# Fitting a nanobody to a HicA-family toxin

How does a binder grip a surface where opposite charges sit side by side, mixed in with hydrophobic groups? Burying a charge costs hydration, and a side chain that attracts one residue may repel its neighbour. That was the problem posed by a patch of helices and loops on our target, a bacterial addiction module toxin of the HicA family.

The target sequence: MKLPRDVSGRDLVKALCRDWGYRQVHQVGSHIILQTDTPQSHRISIPDHSRLRLGTFSAILRAVAQAKRVSKDDLLRSL

The starting nanobody: QVQLVESGGGVVQPGRSLRLSCAASGFVYSITWMGWYRQAPGKQRELVARIVIRVGVINYADSVKGRFTISRDNSKNTMYLQMNSLKPEDTAVYYCAATRFDDSGISTIHWGQGTQVTVSS

Modelled complex:
């Protein structure tokens, strides 16, 4: 499935917190730090940019998909 | 607040089946996913199955794939776990969990009290 090209960091943070069990625990400069404890502890940094670069967006999706044991396509359905 | 009440646990022989139920009440409109966790004696709590309500995605732990089925009745805000071909390794306290997502963007996990499942040979 093709990645959408206009996803903001805030859109991604909202979807991960709403649907995938993450919570914002900190912000470091322009990066929002999310934590999840399920199924295991995982922390990830999301750039608070109005338009995520596709490479960055893809890497974040891959990390979340691995941590949550789901596919990238599953995650894209929340966006 | 969201309240979760599990039922359906018990003692069964290997190879038998049980069906767990989890009834959700309270501010159920904001529940974004529900799932089943289990904790065996001396082990950490682990995810068994979950459903992301908004998009309908279901995920299972590898150890239960093909044997367990999660489902949900939206009209009753009730989630089920059908557990077939039970093994002694499935012995654990099973917990219902739900995540609530509010207007302020805060995600909160709510837990049920747990129900014991014992599979003895």
């Amino acid at each position: 499935m093709k990645l959408p090209r206009d996803v903001s960091g805030r859109d991604l943070v909202k979807a991960l917190c709403r649907d995938w069990g993450y919570r914002q625990v900190h912000q470091v400069g322009s990066h929002i730090i999310l934590q999840t404890d399920t199924p295991q502890s995982h922390r990830i940094s999301i750039p608070d940019h109005s338009r995520l670069r596709l490479g960055t967006f893809s890497a974040i999706l891959r990390a979340v998909a691995q941590a949550k044991r789901v596919s990238k396509d599953d995650l894209l359905r929340s966006l | 607040q969201v309240q979760l009440v599990e039922s359906g646990g018990g003692v069964v022989q290997p190879g038998r089946s049980l069906r767990l139920s989890c009834a959700a009440s309270g501010f159920v409109y904001s529940i974004t996913w529900m799932g089943w966790y289990r904790q065996a004696p001396g082990k950490q709590r682990e995810l068994v199955a979950r459903i992301v309500i908004r998009v309908g995605v279901i995920n299972y732990a590898d150890s239960v794939k093909g044997r367990f089925t999660i489902s949900r009745d939206n009209s009753k805000n009730t989630m089920y776990l059908q557990m077939n071909s039970l093994k002694p390794e499935d012995t654990a306290v099973y917990y219902c969990a739900a995540t609530r997502f509010d207007d302020s963007g805060i995600s909160t996990i709510h837990w049920g009290q747990g129900t014991q499942v014992t599979v003895s040979s």

All structures and outcomes here came from computation, and none was measured in an experiment. Each mutant was built on the current lead, the best design up to that point, and compared with it. Residues are numbered sequentially along each chain, without an antibody numbering scheme.

## Phe101Glu

With Phe101Glu in place, the binder was predicted to underperform the starting design. In CDR3, phenylalanine had rested against the target's Lys14, Cys17 and Arg18, whereas the glutamate mutant could not be placed reliably. An acid might look attractive beside lysine and arginine, but their long hydrocarbon stems probably suited a ring better. The edit was dropped.

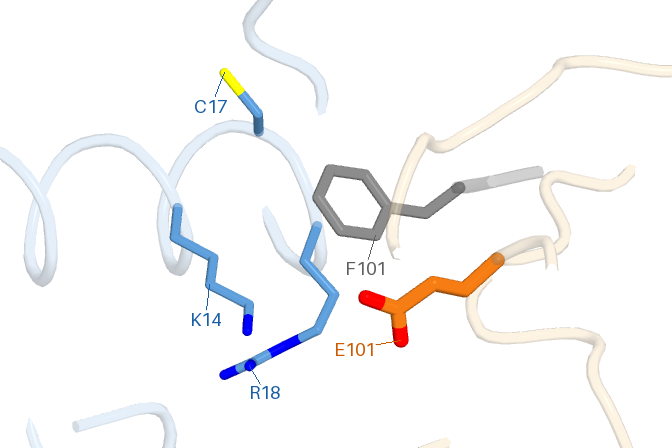
Phe101Glu, with the old side chain in gray, the new one in orange, and target residues Lys14, Cys17 and Arg18 in blue. In every panel, a dashed line is a polar contact in that particular model; the text follows the consensus of the predictions, so the two can differ.

## Val55Ile/Val57Ser

Val55Ile/Val57Ser was computed to benefit binding, and this CDR2 mutant became the current lead. Val55 had leaned on the target's Arg77. The longer isoleucine also reached Trp20, Asp74 and Ser78, and its backbone hydrogen-bonded to Arg77. Ser57 kept valine's contact with the target's Asp74 and added a hydrogen bond to it. Both changes made chemical sense, but this comparison could not divide the credit.

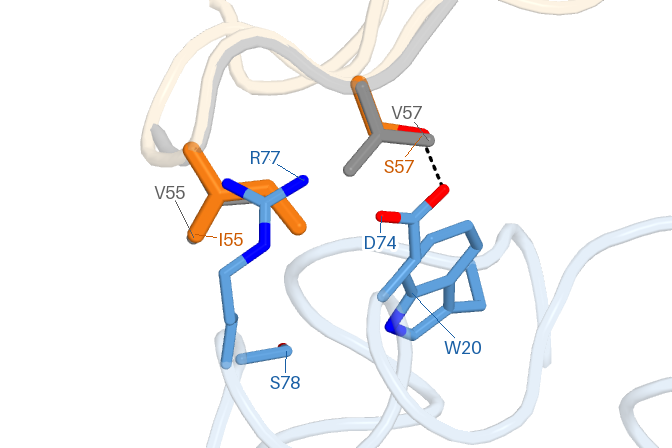
Val55Ile/Val57Ser beside target residues Trp20, Asp74, Arg77 and Ser78.

## Trp33Ile

The predicted consequence of Trp33Ile was greatly strengthened binding. In CDR1, the bulky tryptophan had only grazed the target's Asp19, while isoleucine settled against both Asp19 and Trp20. The binder's Arg50 gained a hydrogen bond to the target backbone at Lys68, although Asn59 lost one at Arg69, and Ile55 and Ser57 stopped packing against the target's Asp74. A compact side chain probably let the surfaces seat better. The edit was carried forward.

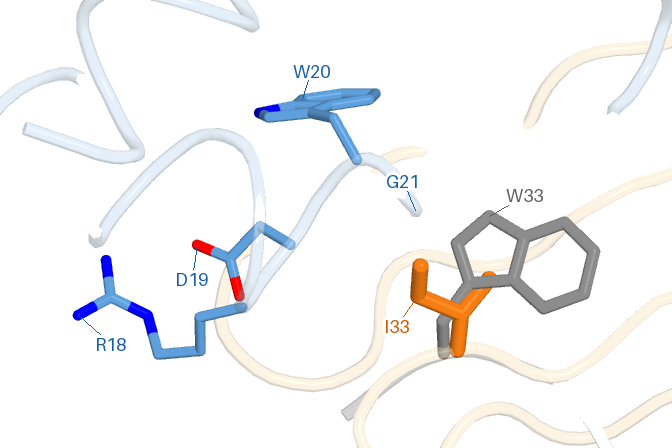
Trp33Ile with target residues Arg18, Asp19, Trp20 and Gly21.

## Ile33Lys/Arg50Trp/Ile55Ser

The takeaway for Ile33Lys/Arg50Trp/Ile55Ser was that modelled binding deteriorated sharply. In the current lead, both isoleucines touched the target's Trp20, and Arg50 bonded to the target backbone at Lys68. The mutant had no dependable binding geometry and was discarded. Replacing hydrocarbon around Trp20 with charged and polar groups was plausibly costly, but no single edit could be blamed.

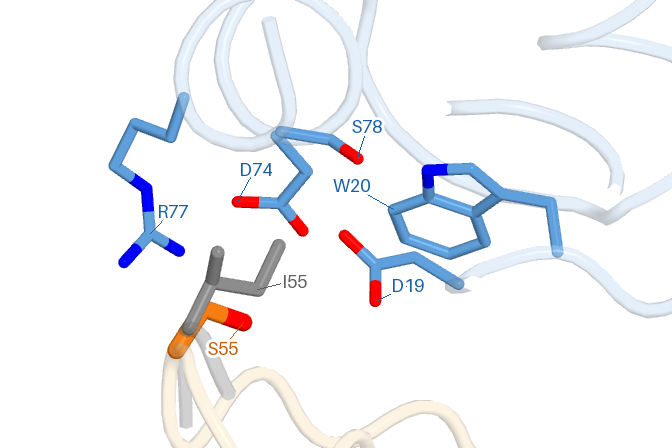
Ile55Ser, with the mutant laid onto the earlier design's pose, near target residues Asp19, Trp20, Asp74, Arg77 and Ser78.

## Arg54His

With Arg54His, the binder was expected to fall far short of the current lead. This CDR2 arginine had formed a salt bridge with the target's Asp19, hydrogen-bonded to the backbone of Ser78, and lain against Arg18 despite their like charges. The mutant adopted a different pose, with histidine against the target's Pro39. Shorter and mostly neutral, histidine presumably could not hold the same anchor points. Arginine stayed.

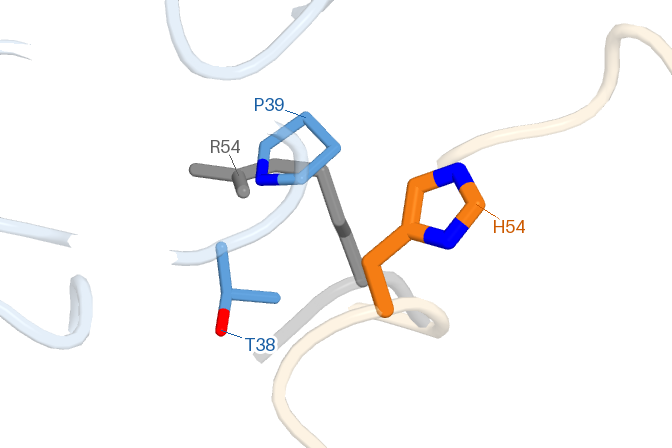
Arg54His, with the old binder laid onto the new pose, near target residues Thr38 and Pro39.

## Tyr29Ser

Tyr29Ser was predicted to be beneficial for binding and joined the current lead. Neither tyrosine nor serine at this CDR1 position made a lasting contact with the target, so the contacts did not explain the gain.

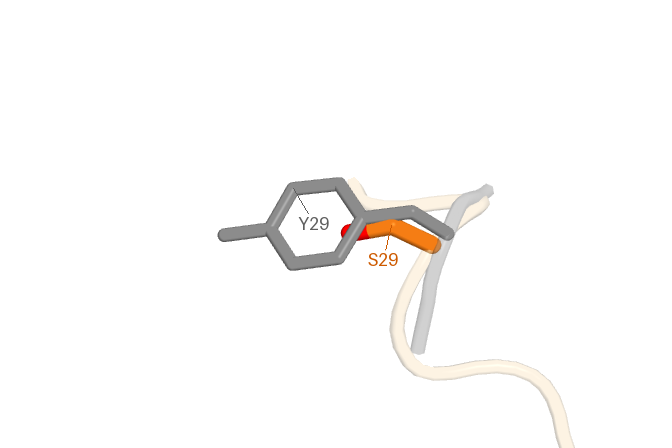
Tyr29Ser, with no target residue close enough to be drawn.

## Arg50Val/Gly56Trp/Asn59His

The computed consequence of Arg50Val/Gly56Trp/Asn59His, all in CDR2, was weakened binding. Valine gave up arginine's hydrogen bond to the target backbone at Lys68 and found no replacement. Gly56 had brushed the target's Arg77, but tryptophan engaged nothing consistently, and His59 lay against the target's Val70 as asparagine had. The lost bond was a plausible cause, though not an isolated one. None of the edits was kept.

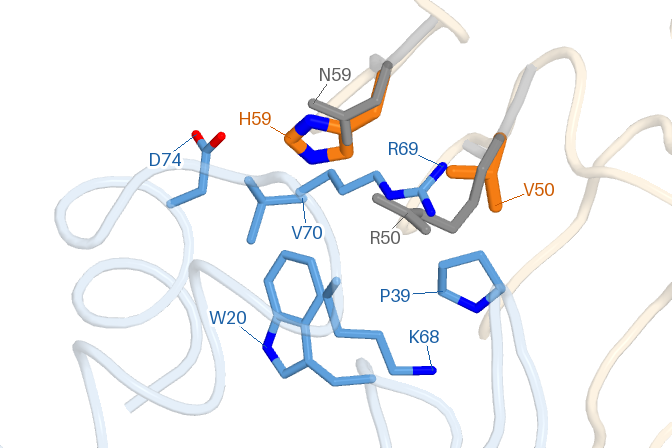
Asn59His and Arg50Val among target residues including Trp20, Lys68, Arg69 and Val70.

## Ser57Val/Phe101Tyr/Asp103Glu

For Ser57Val/Phe101Tyr/Asp103Glu, the takeaway was that predicted binding held roughly steady. Val57 traded a hydrogen bond with the target's Asp74 for packing against it. Tyr101 kept the ring's contacts with the target's Cys17 and Arg18 but not Lys14, and neither acid at CDR3 position 103 had a regular partner. The binder's Ile55 also lost touch with the target's Trp20. These effects may have been small or may have cancelled, and the current lead was unchanged.

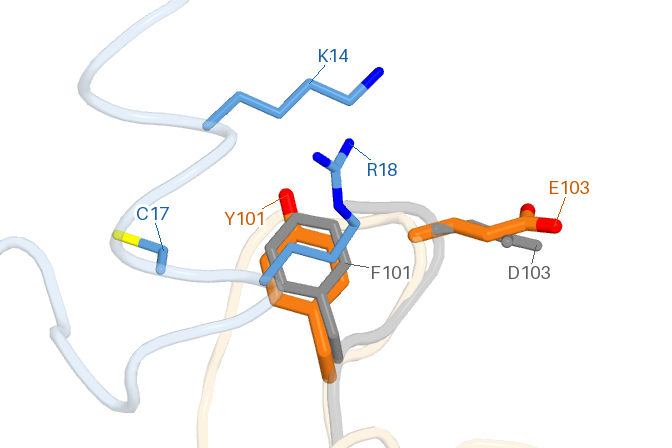
Phe101Tyr and Asp103Glu with target residues Lys14, Cys17 and Arg18.

## Gly56Ala/Thr99Asn/Phe101Tyr

With Gly56Ala/Thr99Asn/Phe101Tyr in place, the binder was predicted to outbind the current lead, and all three edits were carried forward. Ala56 lost glycine's faint contact with the target's Arg77. In CDR3, Asn99 just reached the target's Gly21, where threonine had made no stable contact, and Tyr101 again met Cys17 and Arg18 without Lys14. The binder's unedited Ser107 gained a hydrogen bond to the target backbone at Tyr22, suggesting that the edits together had adjusted how CDR3 sat.

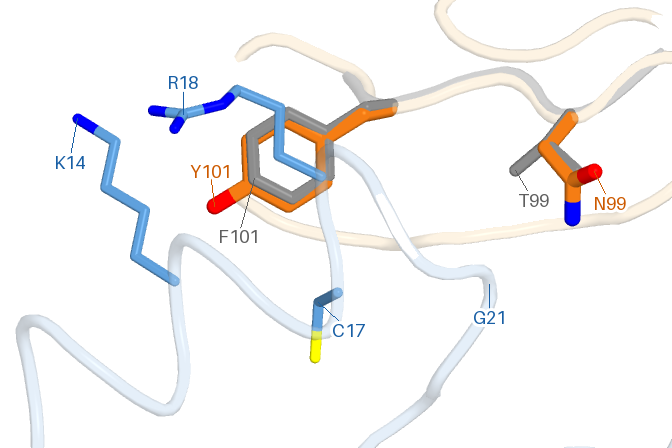
Phe101Tyr and Thr99Asn with target residues Lys14, Cys17, Arg18 and Gly21.

## Tyr101Asp

Tyr101Asp was computed to be highly detrimental to binding. Aspartate still touched the target's Arg18 but lost Cys17. The binder's Ser107 also lost its packing against Cys17 and its bond to the target backbone at Tyr22. Both acids had now fared poorly at position 101, which suggested that covering this helix mattered more than complementing its charge. Tyrosine was retained.

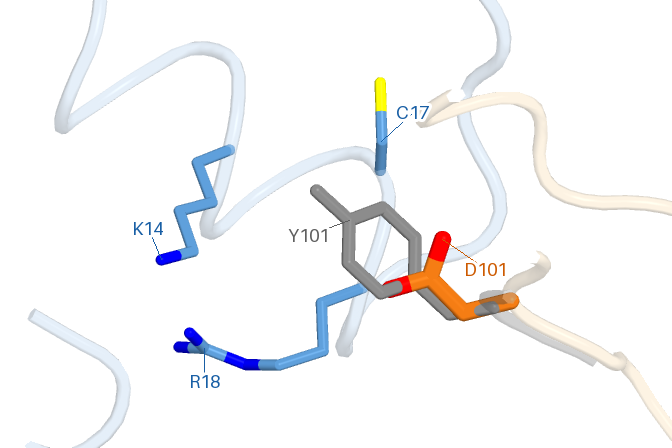
Tyr101Asp beside target residues Lys14, Cys17 and Arg18.

## Arg50Trp

The consequence of Arg50Trp was weaker predicted binding. Tryptophan exchanged the hydrogen bond to the target backbone at Lys68 for packing against Trp20 and Val70, and the binder's Arg54 and Ile55 picked up contacts too. Over in CDR3, however, Ser107 lost its hold on the target's Cys17 and Tyr22. Extra packing apparently did not repay the missing hydrogen bonds, and the edit was set aside.

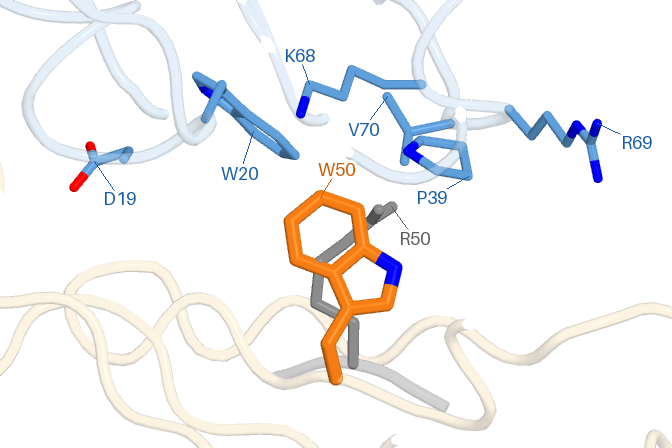
Arg50Trp among target residues including Trp20, Lys68 and Val70.

## Ile33Phe

The takeaway for Ile33Phe was that computed binding deteriorated. Phenylalanine kept isoleucine's contacts with the target's Asp19 and Trp20 and added Gly21. Framework residues Gln44 and Arg45 even gained hydrogen bonds to the target's Gln40 and the backbone of Asp37, respectively. Yet the binder's Ser107 lost its bond to the target's Tyr22, perhaps because the larger ring shifted the nanobody. Isoleucine stayed.

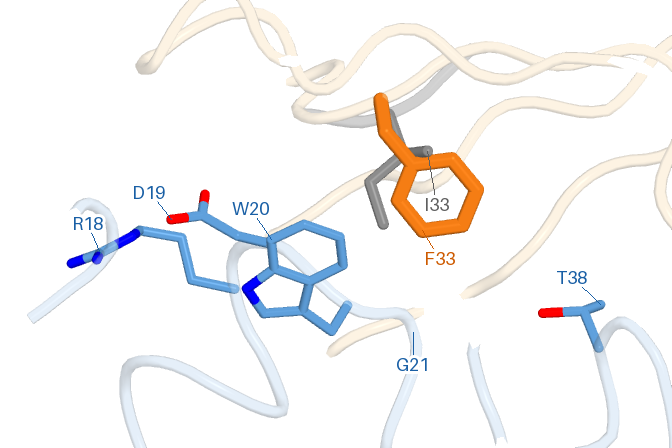
Ile33Phe with target residues Arg18, Asp19, Trp20, Gly21 and Thr38.

## Ile55Gln/Asn59Trp/Tyr101Trp

Carrying Ile55Gln/Asn59Trp/Tyr101Trp, the binder was predicted to underperform the current lead by a wide margin. Gln55 hydrogen-bonded to the target's Asp19 and Ser78 but gave up Trp20 and the backbone bond to Arg77. Trp59 pressed against the target's Pro39 and Arg69, where asparagine had made only glancing contacts, and Trp101 added the target's Lys14 to tyrosine's partners.

Meanwhile, the binder's Arg50, Ser57 and Ser107 lost their hydrogen bonds to the target's Lys68, Asp74 and Cys17, respectively. The local gains seemed to come at the expense of the wider fit, and the mutant was dropped.

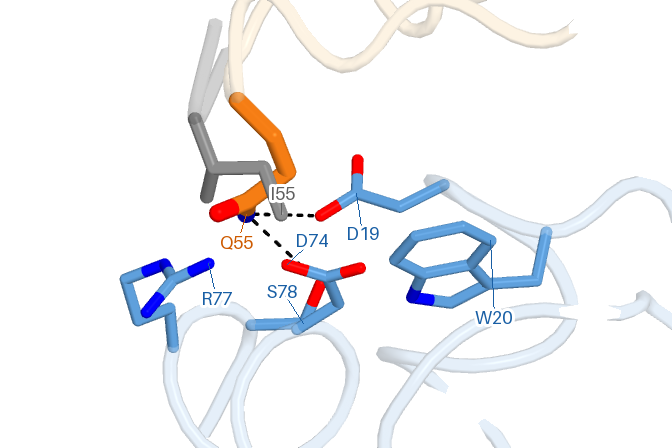
Ile55Gln beside target residues Asp19, Trp20, Asp74, Arg77 and Ser78.

## Ile33Lys/Asn99Ile/Ser107Phe

Ile33Lys/Asn99Ile/Ser107Phe was expected to be severely detrimental to binding and was not kept. Ile33 had covered the target's Asp19 and Trp20, Asn99 had skimmed its Gly21, and Ser107 had bonded to its backbone. No reliable pose emerged to show the new contacts. Both mutants containing Lys33 behaved this way, consistent with a penalty for burying charge, but each carried other edits that could have been responsible.

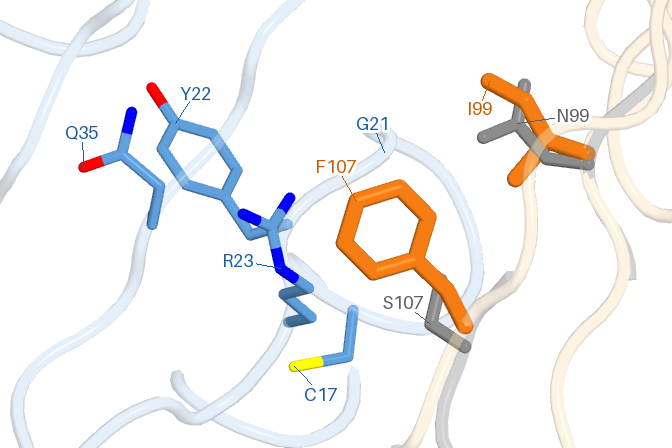
Ser107Phe and Asn99Ile, with the mutant laid onto the earlier design's pose, near target residues Cys17, Gly21, Tyr22, Arg23 and Gln35.

## Ser107Ile

The modelled consequence of Ser107Ile was much weaker binding. Serine had hydrogen-bonded to the target backbone at Cys17 and Tyr22, while isoleucine offered only packing against Cys17 and Arg23. Backbone polar groups generally need a partner once shielded from water, which a hydroxyl can supply and a hydrocarbon cannot. That probably explained the loss, and serine remained.

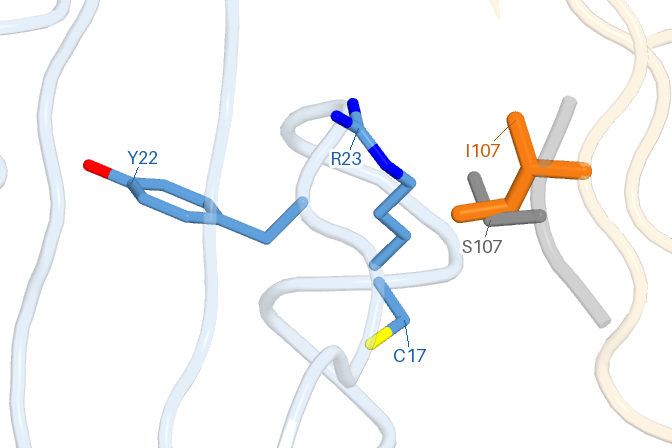
Ser107Ile with target residues Cys17, Tyr22 and Arg23.

## Ile33Trp

For Ile33Trp, which restored the starting residue, the takeaway was that predicted binding deteriorated greatly. Tryptophan touched the target's Asp19 and Gly21 but lost Trp20. The binder's Ser107 lost its bond to the target's Tyr22, and Arg50 sat near the like charge of the target's Lys68. Added packing by the binder's Arg54 and Ile55 did not compensate, and the edit was rejected. The order of isoleucine, then phenylalanine, then tryptophan suggested limited room here.

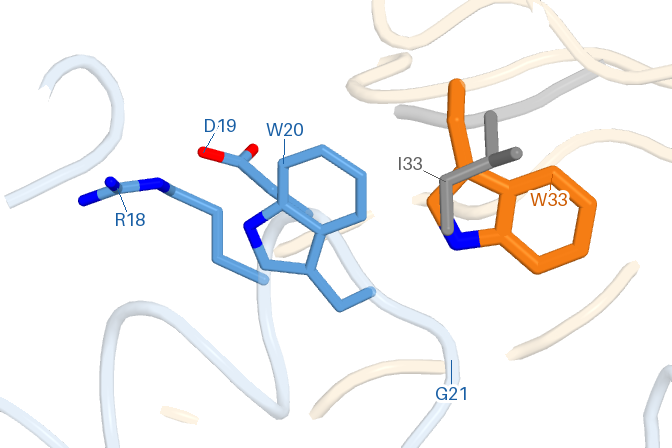
Ile33Trp with target residues Arg18, Asp19, Trp20 and Gly21.

## Tyr29Ser/Trp33Ile/Val55Ile/Gly56Ala/Val57Ser/Thr99Asn/Phe101Tyr

The best design of the series combined these edits. It was predicted to bind far better than the start, with a confidently modelled interface.

Its sequence: QVQLVESGGGVVQPGRSLRLSCAASGFVSSITIMGWYRQAPGKQRELVARIVIRIASINYADSVKGRFTISRDNSKNTMYLQMNSLKPEDTAVYYCAANRYDDSGISTIHWGQGTQVTVSS

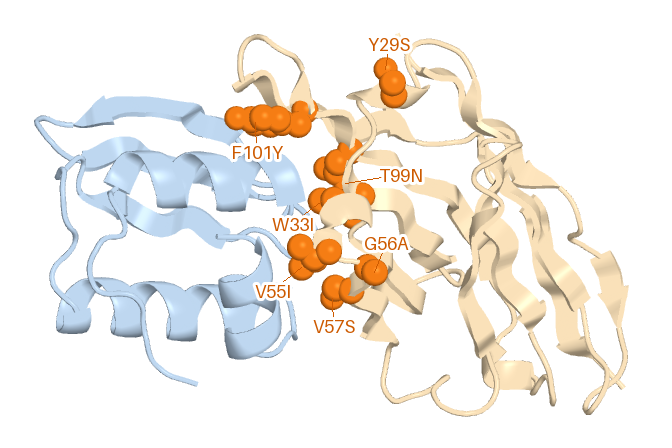
The whole final complex, with the target in pale blue, the binder in pale orange, and side chains that differ from the start as orange spheres.

So what did this target want from a binder? The predictions favored compact hydrophobic side chains around the target's Trp20, supplied by Ile33, Val52 and Ile55, with the clearest evidence at position 33. They also favored an aromatic ring, phenylalanine or tyrosine, at binder position 101 against the target's Cys17 and Arg18.

Around that packing, they favored specific polar partners: Arg54 for the target's Asp19 and its backbone at Ser78, Arg50 for its backbone at Lys68, and the small hydroxyl of Ser107 for its backbone at Cys17 and Tyr22. The binder's Ser57 bonded to the target's Asp74, though its value was never isolated. Binder residues Thr32, on the target's Arg18, and Tyr37, Ile109 and Trp111, on its Thr38, completed the interface but were never varied.

The predictions argued against large rings at binder position 33, acids at 101, histidine at 54, and hydrophobic replacements at 50 or 107. Above all, they disfavored extra packing bought at the cost of hydrogen bonds to the target's backbone.